# Reading a nanobody interface on a bacterial prolyl isomerase

The target, a bacterial peptidyl-prolyl cis-trans isomerase: MSTDNVDELQVIDHTQGEGDEAVSGKSIVVHYSGWLYDEVGTDNKGSKFDSSLDRNDPFSFVLGAGMVIKGWDQGFAGMKVGGKRTLIIPADMGYGAAGAGGVIPPNATLVFEVELLEVRG

The starting design, a nanobody (VHH) of 121 residues: QVQLQESGGGLVQAGGSLRLSCAASGRTSSLQIMGWFRQAPGTEREFVAAINIGLDSTYYADSVKGRFTISIDKAKNTVYLQMNSLKPEDTAVYYCAAVQNLMRRVNREYWGQGTQVTVSS

In silico complex, binder last:
Amino acid sequence: MSTDNVDELQVIDHTQGEGDEAVSGKSIVVHYSGWLYDEVGTDNKGSKFDSSLDRNDPFSFVLGAGMVIKGWDQGFAGMKVGGKRTLIIPADMGYGAAGAGGVIPPNATLVFEVELLEVRG
Amino acid sequence: QVQLQESGGGLVQAGGSLRLSCAASGRTSSLQIMGWFRQAPGTEREFVAAINIGLDSTYYADSVKGRFTISIDKAKNTVYLQMNSLKPEDTAVYYCAAVQNLMRRVNREYWGQGTQVTVSS
């Protein structure tokens, strides 16, 4: 078995925000970058697979509504606007055995750097 | 709504080359990944190659590395698969695939109808 024991969501706060809090049922606006997990990579980052920053296009979704991967619905909860987190997301809270588009392989653990920009309604 | 149209398949002798094309049309502005999967009779569809459009990064199955090259003409929303040093085991129906909105829990995947590649000994 791999020494990679990422079998549950890990939430690592880097910056505490001072604004509105992300709570389930609210629409939130975020920036993110995502990498495949690499046990030996810097900050456990392997290949980058997505970034809203690279597109300059903040992403919005309703928190806790099942619109995004489970690791996001749980991992953003409690963040305040201006906050920054690392989310390490096991496959069963990410893209599972199916992966995504050949870019996310089956059973991949993911690393996200995320920032909460706004809480709406 | 995205439509994918493959072309370029056919019969080729082992050691030969083919170039597949896949043109995307419709609402293509938010496509994040385009790529190729293949399926031989009696097998599951398997990943071949993909390009992450926003990151300009390419991904290949181990079985095709060094022989196949994926590229994109972004202005035409057309992805190409250059297949060199073809082997009989490359015989399959090749499907173009595209992914929109990668972060969504239900990824919006689109598939072409497929193009047959047959590699004879």

The site centred on a cluster of aromatic target residues: Tyr32, Phe49, Phe59, Trp72, Tyr95 and Phe112. Around them lay a charged stretch from Lys48 to Asp57, a segment from Gly66 to Lys70, and a glycine-rich loop from Ala100 to Ile104. In the starting design, the nanobody's CDR3 sat against the aromatic cluster, CDR1 and CDR2 met the charged stretch, and residues from both loops and the framework touched the glycine-rich loop. Nanobody positions are numbered sequentially, without an antibody scheme.

All structures and changes in binding described here came from computation, and none was measured. Each step made one or two substitutions in the best design so far, called the parent sequence, and was compared with it.

## CDR1, CDR2 and the flanks of the site

The first step was Y59M, and the modelled interface deteriorated. In the parent sequence, the nanobody's Tyr59 in CDR2 rested against the target's Val103. With methionine there, the complex could not be placed reliably. A flexible chain may cover a small exposed valine less well than a flat ring does.

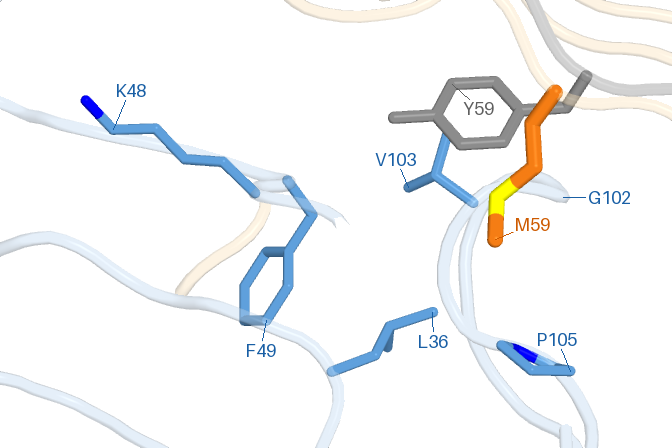
Y59M near the target's Phe49, Gly102 and Val103, with the old side chain in gray, the new one in orange and target residues in blue. Each close-up shows one of several predicted models, with close polar atoms joined by dashes; the text goes by what most predictions agree on, which may be fewer bonds.

N52L+Y59K left the modelled interface about level. In CDR2, Asn52 had hydrogen bonded to the backbone of the target's Phe49, whereas Leu52 lay against Phe49 and Val103. Lys59 traded the tyrosine's contact with Val103 for a hydrogen bond to the backbone of the target's Gly102. Elsewhere, the nanobody's Arg108 reached the target's Tyr95, and its Glu109 bonded to the backbone of Gly101. The two CDR2 positions had in effect swapped polar and nonpolar roles, which may explain the draw. The parent sequence was kept.

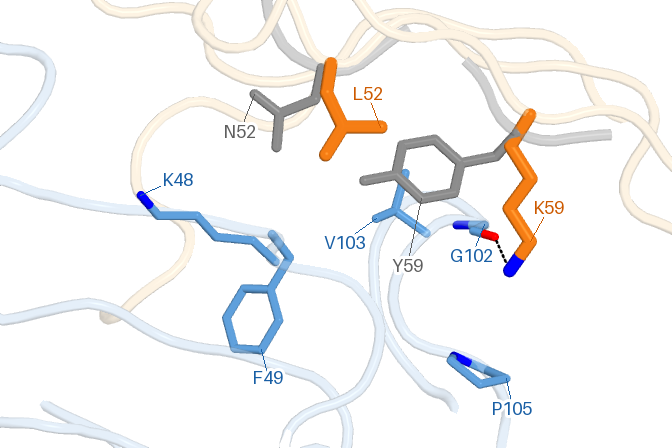
N52L+Y59K with the target's Lys48, Phe49, Gly102 and Val103.

With Q32L, the modelled interface deteriorated sharply. The nanobody's Gln32, in CDR1, had made a hydrogen bond to the target's Asp50, and the leucine variant had no dependable binding geometry. Leucine offers a carboxylate no hydrogen bond donor, so the loss of that bond is a likely cause.

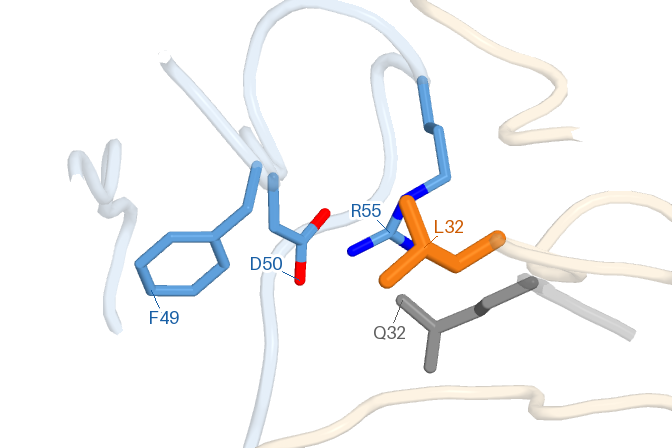
Q32L beside the target's Phe49, Asp50 and Arg55.

Next came L55P, which weakened the modelled interface. Leu55 in CDR2 had lain across the target's Lys48, Phe49 and Asp54, but the proline variant's position on the target was uncertain. Proline has little reach and restricts the backbone, and either property could have disturbed this contact.

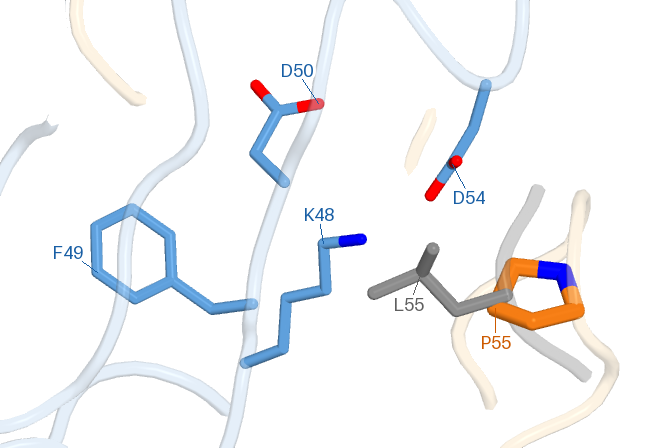
L55P, laid onto the earlier design's pose, with the target's Lys48, Phe49, Asp50 and Asp54.

The pair I33E+V99I made the modelled interface much worse. Ile33 in CDR1 had sat against the target's Val103, while Val99 in CDR3 only grazed the target's Gly101. No convincing complex emerged. A carboxylate is a poor partner for valine, which makes Glu33 a reasonable suspect, although the larger Ile99 was never tested separately.

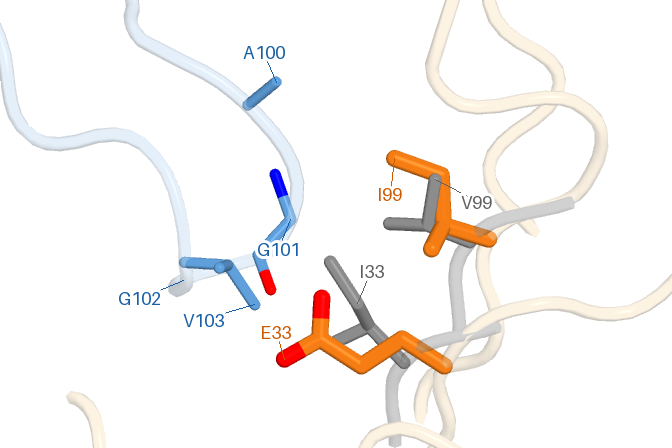
I33E+V99I against the target's loop from Ala100 to Val103.

L55R produced no appreciable change in the modelled interface. Like leucine, the nanobody's Arg55 lay along the target's Lys48 and Phe49, and it also formed a salt bridge with Asp54. Its positive charge, however, came close to that of Lys48. The attraction and repulsion may have cancelled, and the parent sequence retained Leu55.

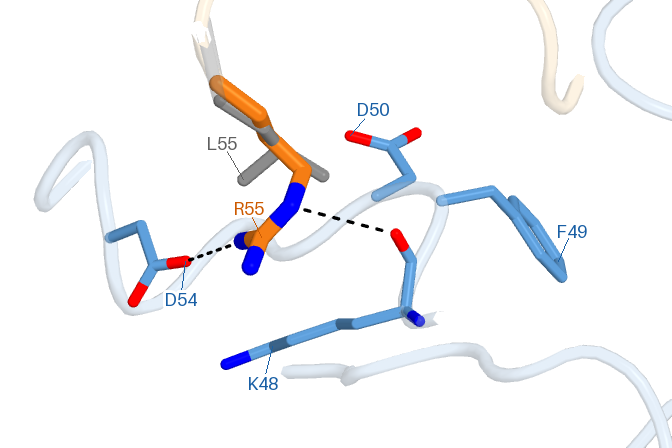
L55R among the target's Lys48, Phe49, Asp50 and Asp54.

A large deterioration in the modelled interface followed A50E+Y59N. The nanobody's Ala50, in CDR2, had been in marginal contact with the target's Gly101 and Val103, and Tyr59 had covered Val103. The variant could not be docked with any certainty. Placing a charge beside this nonpolar patch and shrinking the tyrosine could both have been costly, and their effects cannot be separated.

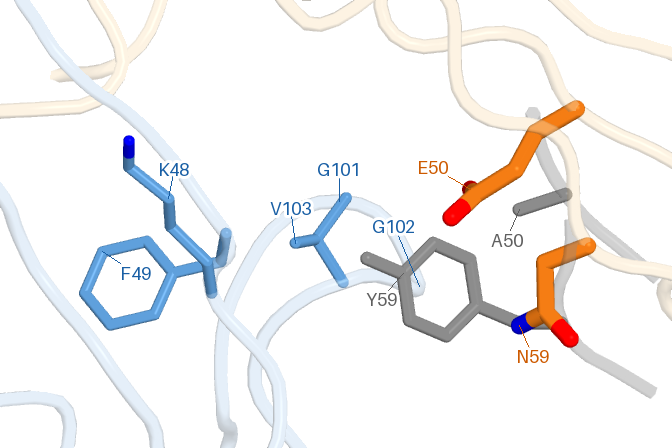
A50E+Y59N near the target's Phe49, Gly101, Gly102 and Val103.

L55N also set the modelled interface far back. The nanobody no longer had a well-defined placement, so nothing could be said about what replaced leucine's contacts with the target's Lys48, Phe49 and Asp54. Asparagine is near leucine in size but polar. Since arginine, with its long aliphatic stem, was tolerated, the position probably needed enough nonpolar surface to lie against Phe49.

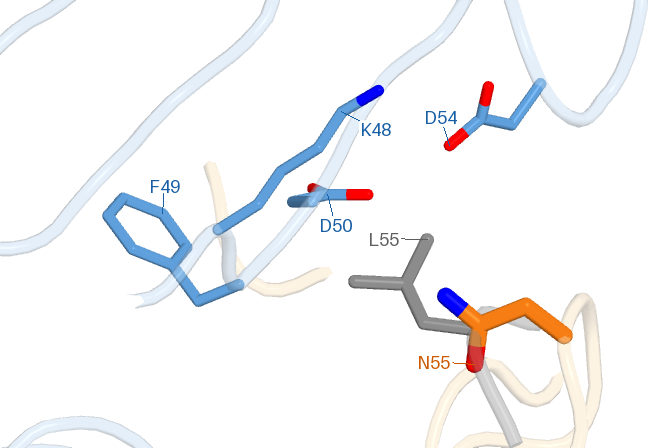
L55N facing the target's Lys48, Phe49, Asp50 and Asp54.

Under I33M+A50L, the modelled interface deteriorated severely. The nanobody's Ile33 and Ala50 had both faced the target's Val103, the first firmly and the second lightly, and the variant yielded no trustworthy arrangement. Both new residues were hydrophobic, so nonpolar character alone was insufficient. Shape may have mattered, with little room beside the loop for a longer or bulkier side chain.

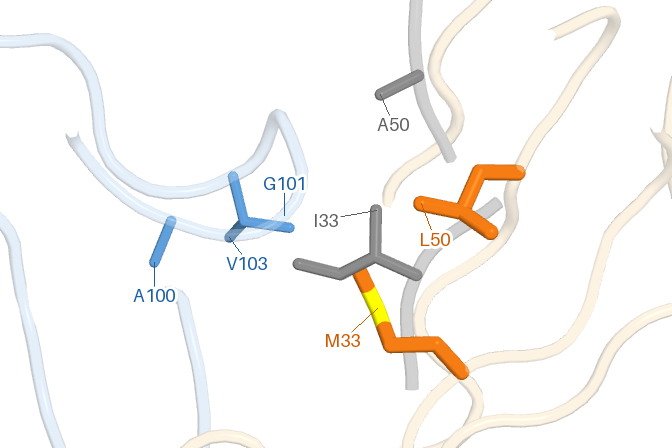
I33M+A50L beside the target's Ala100, Gly101 and Val103.

## CDR3 and the aromatic pocket

R104G+R105V, in CDR3, degraded the modelled interface greatly. The nanobody's Arg104 had only brushed the target's Met67 and Val68. Arg105 had done more, lying against Gly66, Val68 and Lys70 and forming a backbone-to-backbone hydrogen bond with Met67. The variant's binding mode was unresolved. Valine cannot span the same surface, and glycine may have loosened the loop, together outweighing any relief from removing a positive charge near the target's Lys70.

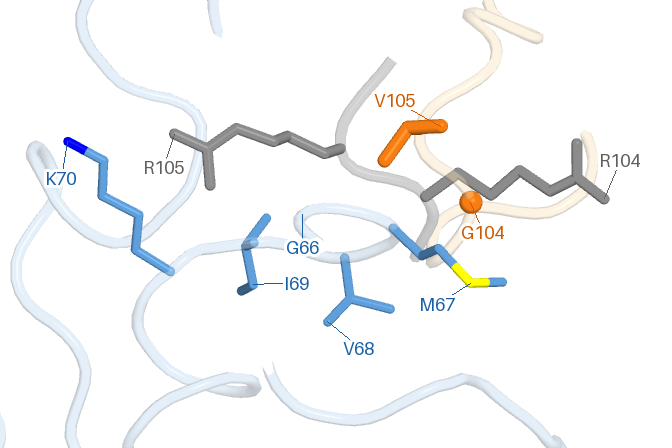
R104G+R105V along the target's segment from Gly66 to Lys70.

With N107D, the modelled interface improved. Asn107 in CDR3 had made only glancing contact with the target's Tyr95 and Ala100, and Asp107 had no persistent target contact at all. The gains appeared nearby, where the nanobody's Arg105 now leaned on the target's Met67 and its Arg108 on Tyr95. An acidic residue might have helped organize this arginine-rich loop, but its own contacts did not explain the result. N107D became part of the parent sequence.

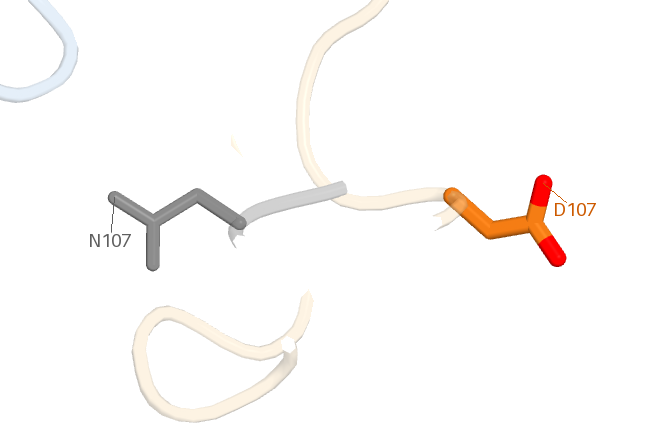
N107D, with the old binder laid onto the new pose and no target residue close enough to be drawn.

The step to L102F brought a steep decline in the modelled interface. Leu102 in CDR3 had nestled against the target's Asp50 and Tyr95, with its backbone hydrogen bonded to Tyr95. The phenylalanine variant found no reliable fit. Although the surroundings were rich in aromatic residues, a rigid ring may have been too large for the space that leucine occupied.

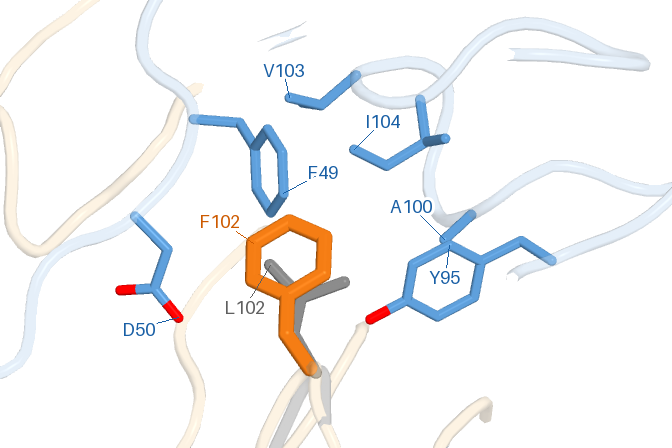
L102F among the target's Phe49, Asp50, Tyr95 and Val103.

Q32N+N101H caused the modelled interface to deteriorate. Shortening the nanobody's Gln32 to asparagine removed its hydrogen bond to the target's Asp50, leaving only faint contact with Asp50 and Arg55. In CDR3, Asn101 had had no regular partner, and His101 merely skimmed the target's Phe59. The paired change prevents a firm attribution, but together with Q32L it suggests that position 32 needed both an amide and glutamine's length.

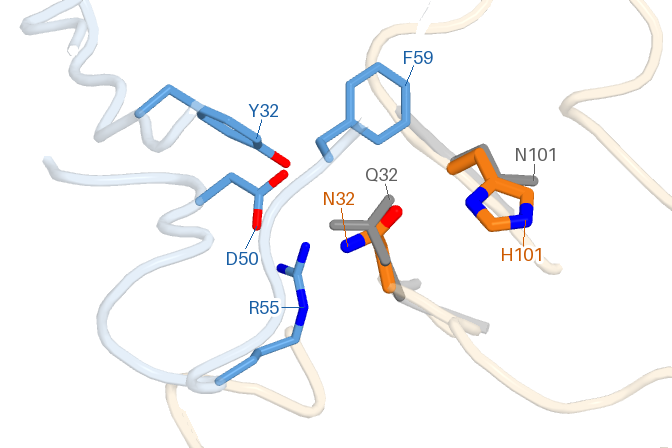
Q32N+N101H with the target's Tyr32, Asp50, Arg55 and Phe59.

After L102Y, the modelled interface was far poorer. As with phenylalanine, no credible complex replaced the one in which the nanobody's Leu102 met the target's Asp50 and Tyr95. Tyrosine's hydroxyl could in principle bond to an aspartate, yet it brought no rescue. Two aromatic substitutions with the same outcome pointed to a limit on size or shape.

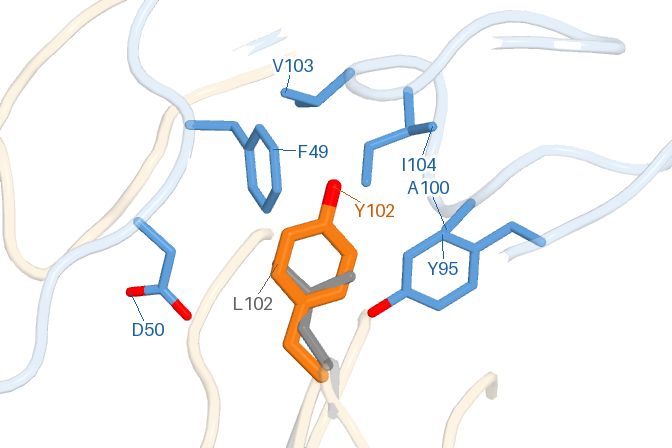
L102Y near the target's Phe49, Asp50, Tyr95 and Ile104.

M103I+R104P led to a major deterioration of the modelled interface. The nanobody's Met103 had reached into the pocket formed by the target's Tyr32, Phe59, Trp72 and Phe112, while its backbone bonded to that of Ile69. Arg104 had lightly touched the target's Phe59, Met67 and Val68. The variant's orientation was left in doubt. A branched residue followed by proline could have distorted the tip of CDR3, though neither substitution was tested alone.

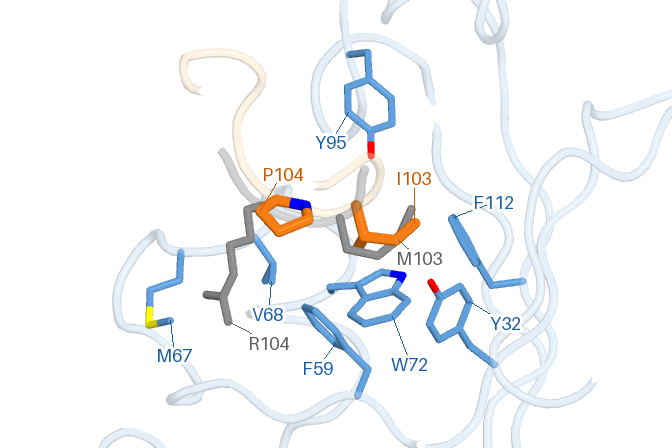
M103I+R104P with the target's Tyr32, Phe59, Met67, Val68, Trp72 and Phe112.

For M103I+R105L, the modelled interface again deteriorated heavily. Here the contacts could be read. The nanobody's Ile103 still met all four pocket aromatics and added the target's Val68, but the backbone bond to Ile69 was gone. Leu105 kept the backbone bond to the target's Met67 and contact with Met67 through Ile69, while losing arginine's reach to Gly66 and Lys70. The nanobody's Leu102 and Arg108 also stopped packing against the target's Tyr95. The pocket was occupied, but the loop around it seemed less well seated.

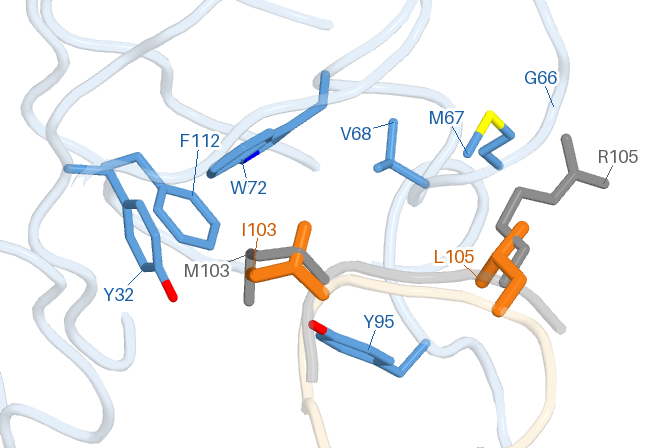
M103I+R105L with the target's Tyr32, Gly66, Met67, Val68, Trp72 and Tyr95.

## The rim of the site

S30R+E109Q improved the modelled interface. Ser30 in CDR1 had had no lasting contact, whereas Arg30 formed a salt bridge with the target's Asp57, despite lying near the like-charged Arg55. In CDR3, Glu109 had hovered at the target's Gly99, Ala100 and Gly101, and Gln109 made a hydrogen bond to the Gly101 backbone. Both changes also removed or offset negative charge facing an acidic target. Either could have supplied the gain, and both entered the parent sequence.

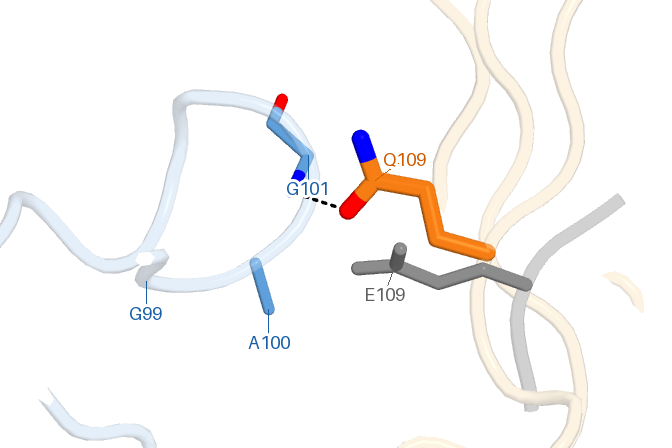
E109Q beside the target's Gly99, Ala100 and Gly101.

With S29F+L55Y, the modelled interface improved on that parent sequence. Position 29 in CDR1 had no consistent target contact as either serine or phenylalanine. In CDR2, Tyr55 gave up leucine's contact with the target's Lys48, lay against Phe49, Asp50 and Asp54, and hydrogen bonded to Asp54 and the backbone of Ser51. The nanobody's Arg30 also settled against the target's Arg55. Tyrosine combines a nonpolar face with an uncharged polar tip, which suits this mixed surface and makes it the likelier contributor, although an indirect effect of Phe29 could not be excluded. Both substitutions were kept.

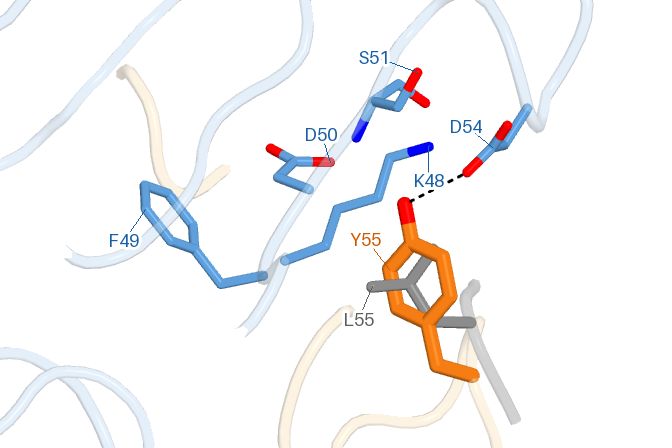
L55Y with the target's Lys48, Phe49, Asp50, Ser51 and Asp54.

## What this target wants from a binder

The best design overall carried S29F+S30R+L55Y+N107D+E109Q. Its modelled interface was far better than that of the starting design, and the complex was predicted with confidence.

Its sequence: QVQLQESGGGLVQAGGSLRLSCAASGRTFRLQIMGWFRQAPGTEREFVAAINIGYDSTYYADSVKGRFTISIDKAKNTVYLQMNSLKPEDTAVYYCAAVQNLMRRVDRQYWGQGTQVTVSS

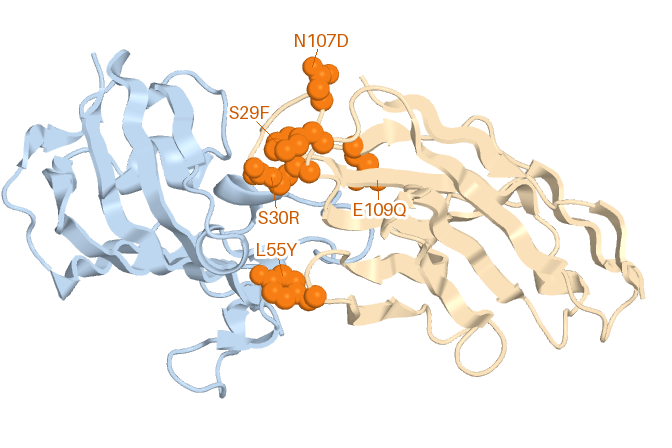
The whole final complex, with the target in pale blue, the nanobody in pale orange and the side chains that differ from the start as orange spheres.

At the centre, the predictions favor the original CDR3 residues: a flexible methionine at 103 in the aromatic pocket, leucine at 102 against the target's Tyr95, and a long arginine at 105 along the target's Met67 to Lys70. All three also made backbone hydrogen bonds. Aspartate at 107 was favored without a direct contact.

On the charged flank, they favor glutamine at 32 to reach the target's Asp50, and a side chain at 55 with enough nonpolar surface for Phe49, with tyrosine adding hydrogen bonds. Arginine at 30 and glutamine at 109 offered polar contacts at opposite edges, though their benefit was seen only as a pair. Against the glycine-rich loop, the favored set was the nanobody's Ile33, Ala50 and Tyr59, supported by framework residues Phe37 and Phe47. Asn52 bonded to the target's Phe49 backbone, and Leu52 with Lys59 was a comparable alternative.

The predictions argue against aromatic rings at 102, leucine at 32, proline or asparagine at 55, and methionine at 59. On the weaker evidence of paired substitutions, they also discourage charge or extra bulk at 33 and 50, a shorter amide at 32, and replacing residues 103 to 105. Overall, they favor preserving the close fit in the pocket and adding well-matched polar contacts around its rim.